# Fitting a minibinder to a greasy surface with charged edges

How do you cover exposed hydrophobic side chains without stranding the charges beside them? That was the problem posed by this site on a gene transfer agent family protein from Paracoccaceae, where a mostly helical patch of leucine, valine and phenylalanine lies among glutamate, lysine and arginine.

Target sequence: MVNAYRGEVAIDVNGETQVMRLTLGALASLEARLESGSLVALVSRFEEGSFRAADLAVLISAGLGMEEDEVLRAEFGGGPMAAARAAAQLLKVTFALPEAEESQ

Starting binder, 87 residues: SKLMPYSDIDNLSPEELEEAKRNIDENPDDYAEAYRKRLEAQEKEYLEEGGDFSPEELREVRDRLVENGPEILKLVARMFHRMNAQQ

The predicted pose of the binder on its target:
């Protein structure tokens, strides 16, 4: 069951629904794989629309805990554009704060 | 509940988007405090599960994420705004 409050996003991988989440541990692994700790640069390429398949695979790999080569070979429900939108949603639920109910 | 509209980036009007970006820029400590608490909970879970990163390594990553988070959030907001405008 997917819960955006917990930072979860569903993605259809090889005919099965999987759940992505970028926890601190996943983000640490992601930064260790990125040259110069450039998560901002990666997100900037997504915003500009200049990202590559490898950029998408890095994010989805971190979100699923799946090897990047495996992600590059996977078939995504809705195709590459659906995968890109799911990755964008993953960034949103990871960095946007959940609602606060205690405004006083 | 003022924060709810800004946490749902993909439904912001152009005026709400500009206000959200301004609020992020003007209130960096509010974001930092809230996000740091979220990451501290995840740090505790990670260390209890016996992951490979040391507490010191996780703290360094957390600090960078907190520092860079507002810029990432603004990039994400722009990305969703453009995707919605292209439908």
């Amino acid at each position: 069951m997917v819960n955006a409050y917990r930072g979860e996003v569903a993605i259809d991988v090889n005919g099965e629904t999987q759940v992505m989440r970028l926890t601190l541990g996943a983000l640490a692994s992601l930064e260790a794989r990125l040259e110069s700790g450039s998560l901002v640069a990666l997100v900037s390429r997504f915003e500009e629309g200049s990202f590559r398949a490898a950029d998408l695979a890095v994010l989805i790999s971190a979100g699923l805990g799946m090897e990047e080569d495996e992600v590059l070979r996977a078939e995504f429900g809705g195709g590459p554009m659906a995968a890109a939108r799911a990755a964008a949603q993953l960034l949103k639920v990871t960095f946007a704060l959940p609602e606060a109910e205690e405004s006083q | 509940s003022k924060l709810m509209p800004y946490s749902d980036i993909d439904n912001l009007s152009p005026e709400e988007l500009e206000e959200a970006k301004r609020n992020i820029d003007e209130n960096p400590d509010d974001y930092a405090e809230a996000y740091r608490k979220r990451l501290e909970a995840q740090e505790k879970e990670y260390l209890e599960e016996g992951g490979d990163f040391s507490p010191e390594e996780l703290r360094e990553v957390r600090d960078r994420l907190v520092e860079n988070g507002p810029e990432i959030l603004k990039l994400v907001a722009r990305m969703f705004h453009r995707m919605n405008a292209q439908q």

The binder met the site mainly through its second and third helices. Each round mutated the incumbent, the best design so far, and was compared with it. All structures and effects on binding here are a prediction model's presumably reasonable guesses, and none was measured.

## Round 1: S7V + F53G + L75N

Binder S7 grazed target E99, the loop residue F53 rested on target A28 and S29, and L75 lay against target V43, S44 and E47. The variant underperformed badly in silico.

V7 packed on target E99 and N75 hydrogen-bonded to target S44, but N75 left target V43 and G53 held nothing steadily. Losing hydrophobic cover in two places probably outweighed the gains.

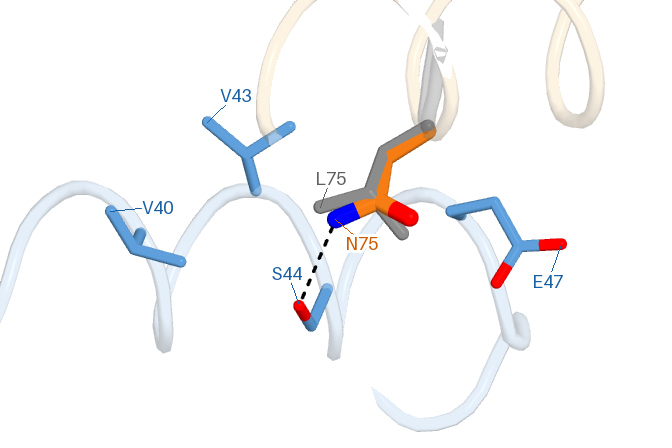
L75N beside target V40, V43, S44 and E47, with the old side chain gray, the new one orange and target residues blue. Dashes in these pictures mark polar contacts in a single prediction; the text counts only contacts that most of the models share.

## Round 2: E43D + L73I + F80W

Binder E43 leaned on target L24, L73 on target F95 and A96, and F80 on target A88, Q89 and K92. In silico, this combination underperformed the incumbent.

I73 and W80 kept the same partners, while the shorter D43 hardly reached target L24. Binder Y31 and L65 also lost their hold on target F95, so the cost may have been spread around.

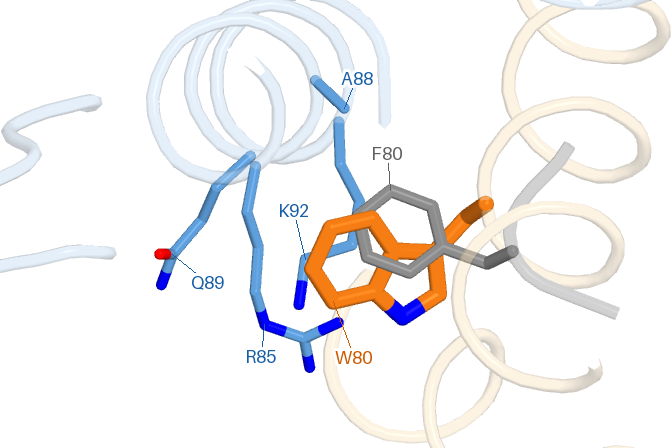
F80W with target R85, A88, Q89 and K92.

## Round 3: M4R + R38L + G69P

Binder M4 had no steady partner, R38 hydrogen-bonded to the backbone of target V93 and T94, and G69 just brushed target F95. The trio underperformed by a wide margin in silico.

The model could not place this binder confidently. Leucine cannot make arginine's side-chain hydrogen bonds, and proline could have disrupted helix 3, but neither was tested alone.

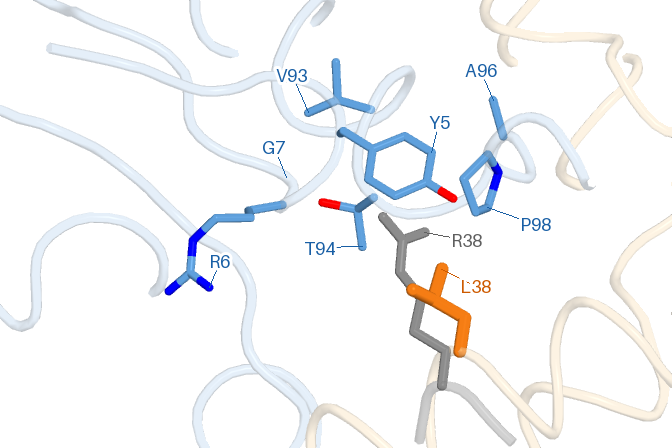
R38L near target V93, T94, A96 and P98.

## Round 4: M79I

On helix 3, binder M79 packed against target F46, E47 and A88. Isoleucine outperformed it in silico, giving a new incumbent.

I79 kept target F46 and E47 but not A88, while binder M83 picked up target F46 and A84. The shorter, branched side chain may have let its neighbor settle closer.

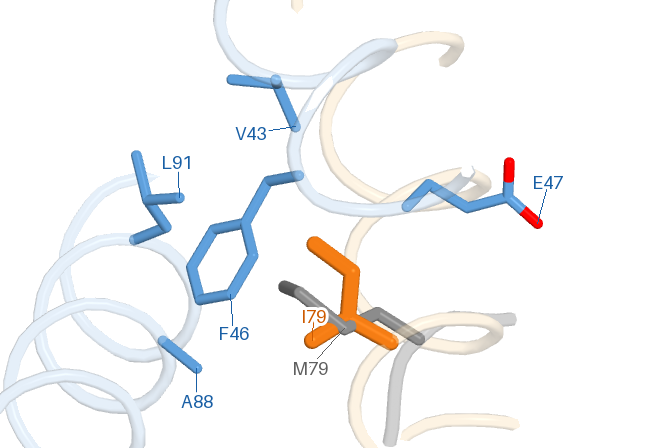
M79I among target V43, F46, E47, A88 and L91.

## Round 5: Y35F + R64W + L75I

Binder Y35 covered target F95 and L97, R64 formed a salt bridge with target E31, and L75 touched target V43, S44 and E47. The result underperformed in silico.

F35 lost target L97, I75 lost target S44, and W64 moved onto target L39 and V40. Giving up a charge pair for more hydrophobic packing may have been a poor exchange.

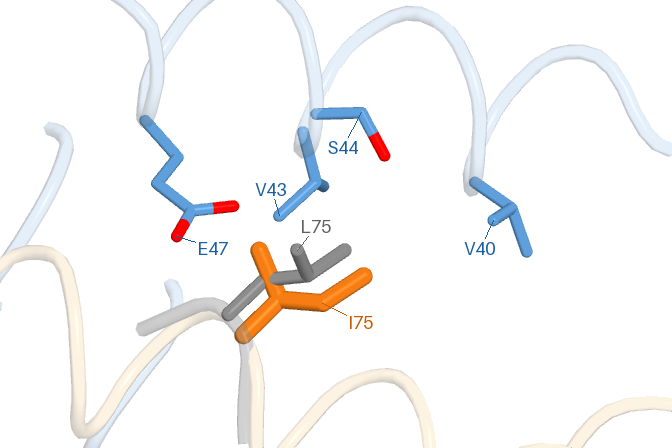
L75I facing target V40, V43, S44 and E47.

## Round 6: Y6F + N11Y + F53A

In the binder's loops, Y6 packed on target Y5 and P98 and hydrogen-bonded to the target A96 backbone. N11 skimmed target A4, Q89 and K92, and F53 covered target A28, S29 and A32. Together the mutations underperformed in silico.

F6 still packed but lacked the hydrogen bond, and neither Y11 nor A53 found a steady partner. As in round 1, removing the ring at 53 plausibly uncovered the small target residues beneath it.

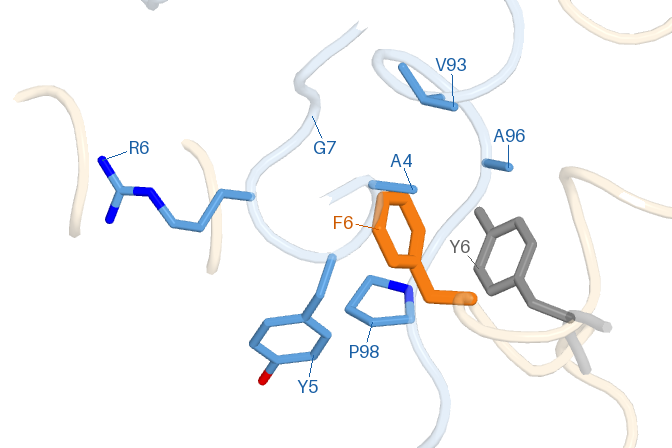
Y6F near target Y5, A96 and P98, with the old binder laid onto the new pose.

## Round 7: Y35I + L73D + L75I

Binder Y35 sat on target F95 and L97, L73 on target F95 and A96, and L75 on target V43, S44 and E47. This set heavily underperformed the incumbent in silico.

The pose shifted, and I35 lost target L97, though I75 kept its partners. D73 put a carboxylate against nonpolar target F95 and A96. Shedding water there with no countercharge is costly, making it the likeliest culprit.

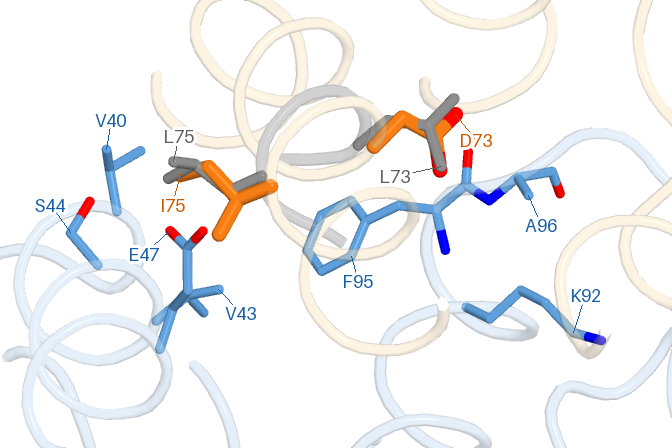
L75I + L73D with target V40, V43, S44, E47, K92, F95 and A96.

## Round 8: K2N + N11K + Y35F

Binder K2 made no lasting contact, N11 was only loosely near target A4, Q89 and K92, and Y35 packed on target F95 and L97. The variant roughly matched the incumbent in silico and was not kept.

N2 and K11 stayed free, while F35 held both partners. The hydroxyl at 35 therefore seemed dispensable, which points toward the other mutations in round 5.

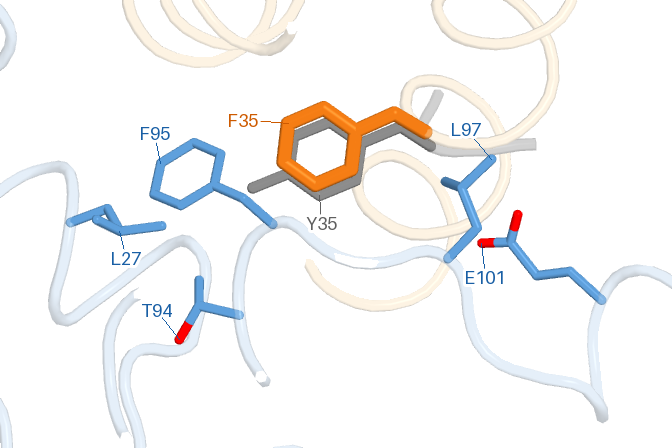
Y35F beside target L27, T94, F95 and L97.

## Round 9: L75K

Binder L75 spanned target V43, S44 and E47, a nonpolar, a polar and an acidic residue. Lysine underperformed leucine in silico.

K75 retained that packing and added a hydrogen bond to target S44 and a salt bridge with target E47. The contacts do not explain the decline.

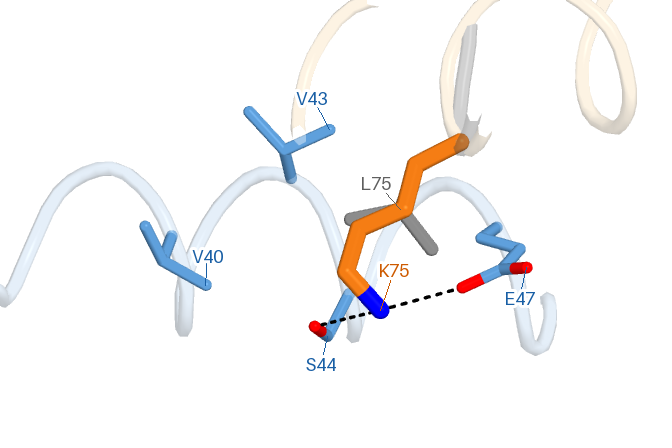
L75K alongside target V40, V43, S44 and E47.

## Round 10: V61A + G69Y + I79M

Binder V61 touched target L24 and A28, G69 barely met target F95, and I79 packed on target F46 and E47. The combination outperformed the incumbent in silico and replaced it.

A61 kept only target A28, while the restored M79 added target A88 and L91. Y69 packed on target F95 and L97 and hydrogen-bonded to the F95 backbone, as binder Y31 lost its bond there. Filling the space above glycine is an attractive explanation, though no mutation can take sole credit.

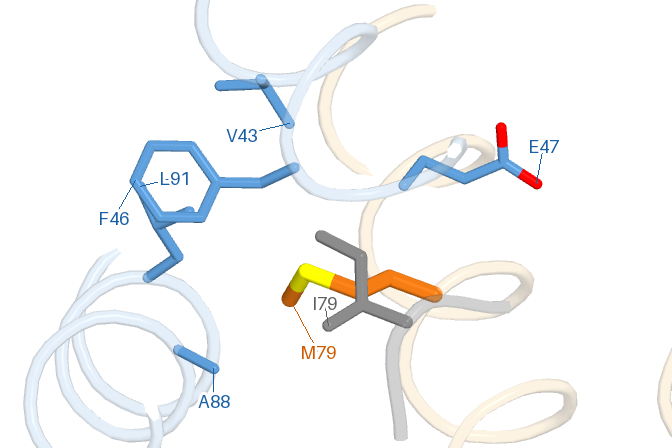
I79M amid target V43, F46, E47, A88 and L91.

## Round 11: Y35W

Binder Y35 now packed only on target F95. Tryptophan performed about equally in silico, so tyrosine stayed.

W35 also reached target L27 and L97 and bonded to the target T94 backbone. However, binder R38 lost its bond to that backbone and Y69 lost target L97, suggesting that the bigger ring largely took over its neighbors' jobs.

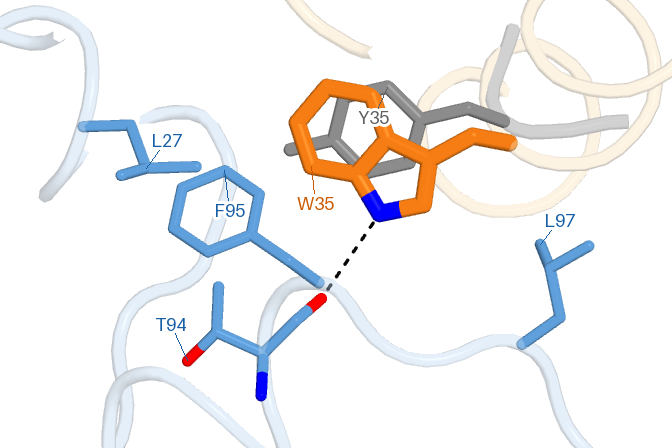
Y35W against target L27, T94, F95 and L97.

## Round 12: E43D

Binder E43, on helix 2, packed against target L24. Shortening it by one methylene gave a design that underperformed in silico.

D43 still touched target L24, so no lost contact accounts for this. Aspartate favors helices less and offers less nonpolar surface, either of which might matter.

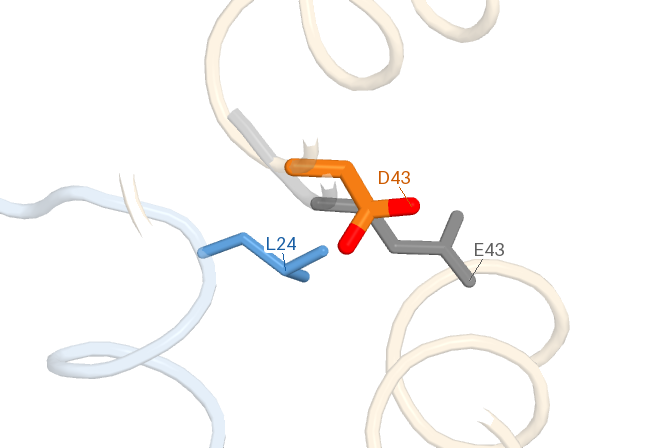
E43D next to target L24.

## Round 13: D10K + F53L + Y69F

Binder D10 paired with target K92, F53 covered target A28 and S29, and Y69 both packed on target F95 and L97 and bonded to the F95 backbone. Against the incumbent, the variant underperformed in silico.

K10 let go of target K92, as expected for like charges, and binder I9 lost it too. L53 only grazed the target, and F69 packed without the hydrogen bond. Any of these could have contributed.

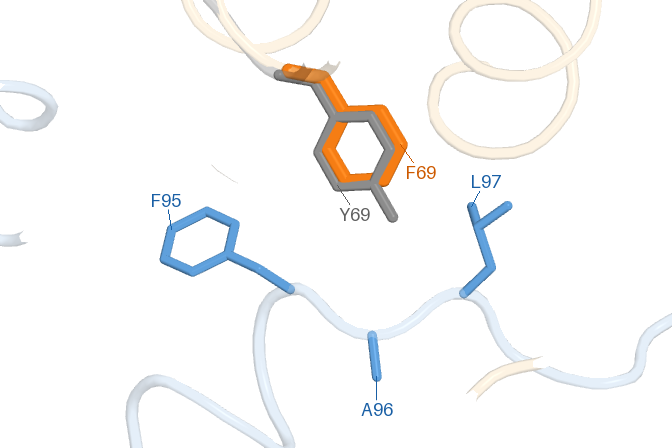
Y69F with target F95, A96 and L97.

## Round 14: A34L + E43F + F53L

Binder A34 contacted target L97, E43 target L24, and F53 target A28 and S29. In silico, the new design underperformed.

F43 remained on target L24, but L34 scarcely touched target L97 and L53 scarcely touched target A28. Leucine again seemed a poor stand-in for a broad ring over small residues.

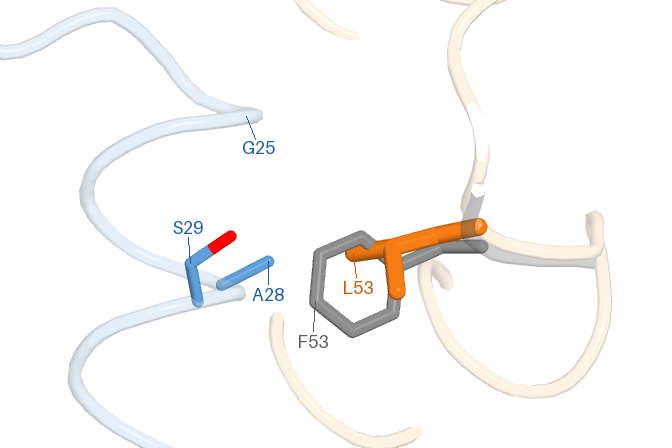
F53L by target G25, A28 and S29.

## Round 15: R78Y + M79N + F80I

Binder R78 formed a salt bridge with target E47, M79 nestled among target F46, E47, A88 and L91, and F80 lay on target A88 and K92. These replacements underperformed in silico.

Y78 packed without the charge pair. N79 bonded to the target E47 backbone but lost target A88 and L91, and I80 kept only target K92. The new polar bond probably could not repay those losses.

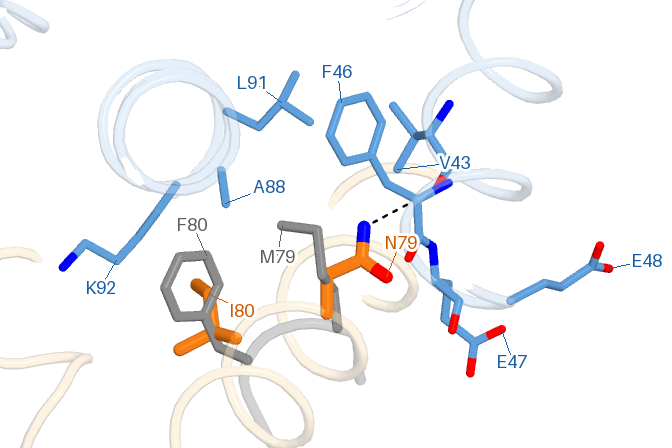
M79N + F80I near target F46, E47, A88, L91 and K92.

## Round 16: L39F

Binder L39 made only glancing contact with target L24. The phenylalanine variant underperformed in silico.

F39 packed on target L24 and L27, so contacts alone offer no explanation. The ring may have crowded the binder's own helices.

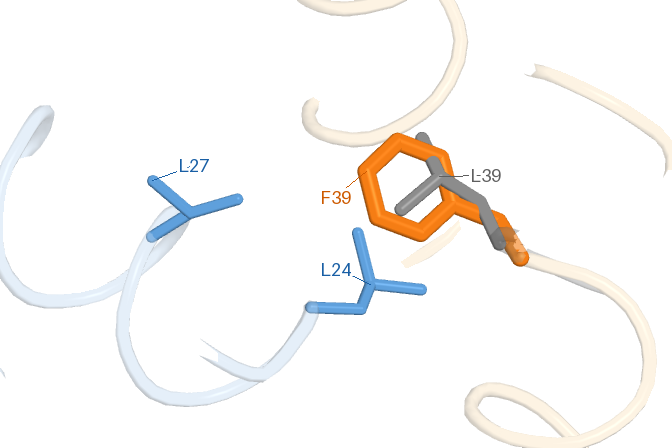
L39F beside target L24 and L27.

## Round 17: S7G + L75K + F80M

Binder S7 hydrogen-bonded to target E99, L75 packed on target V43, S44 and E47, and F80 on target A88 and K92. This variant outperformed the incumbent in silico and took its place.

G7 only brushed target P98, and M80 kept target K92. K75 made the same polar contacts as in round 9 and also reached target V40. Since L75K had underperformed alone, either its value depended on the changed surroundings or the other mutations supplied the gain.

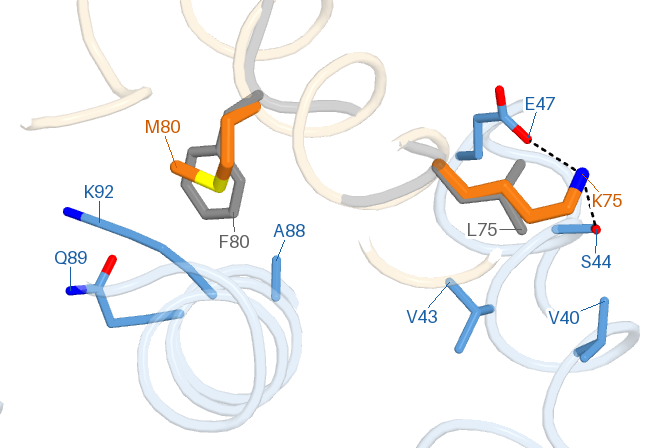
L75K + F80M with target V40, V43, S44, E47, A88, Q89 and K92.

## The best design

The round 17 design was the best overall. It far outperformed the start in silico, with a confidently predicted interface, and carried S7G + V61A + G69Y + L75K + F80M.

Final sequence: SKLMPYGDIDNLSPEELEEAKRNIDENPDDYAEAYRKRLEAQEKEYLEEGGDFSPEELREARDRLVENYPEILKKVARMMHRMNAQQ

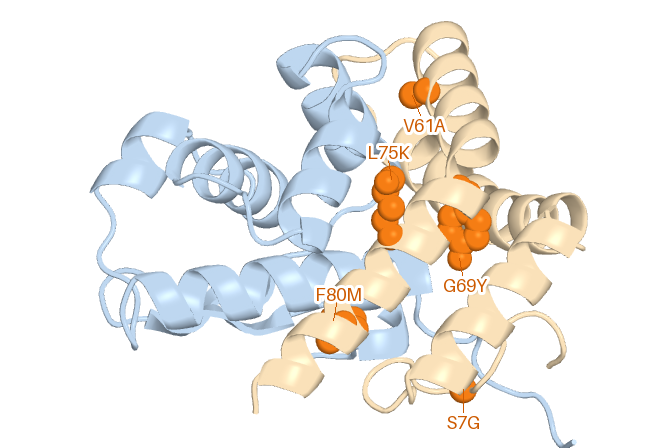
The final complex, with the target pale blue, the binder pale orange and side chains that differ from the start as orange spheres.

## What this target wants

The predictions favored hydrophobic cover around target F95 and A96: an aromatic ring at binder 35, nonpolar residues at 72, 73 and 76, and tyrosine at 69, which could also bond to the backbone. They favored methionine or isoleucine at binder 79 against target F46, and phenylalanine at 53 over target A28 and S29. Around target L24, binder L39, Q42, E43 and L58 persisted, with leucine preferred to phenylalanine at 39 and glutamate to aspartate at 43.

At the edges, the favored designs kept complementary charges: binder D10 with target K92, R64 with target E31, and R78 with target E47. Lysine at binder 75 suited target S44 and E47 chemically, but came out ahead only in combination.

The predictions leaned against shrinking binder 53, placing aspartate at 73 or asparagine at 79, breaking the salt bridges, and combining proline in helix 3 with the loss of R38. Those warnings all came from grouped mutations and remain tentative. The single mutations showed that added contacts alone did not guarantee better predicted binding.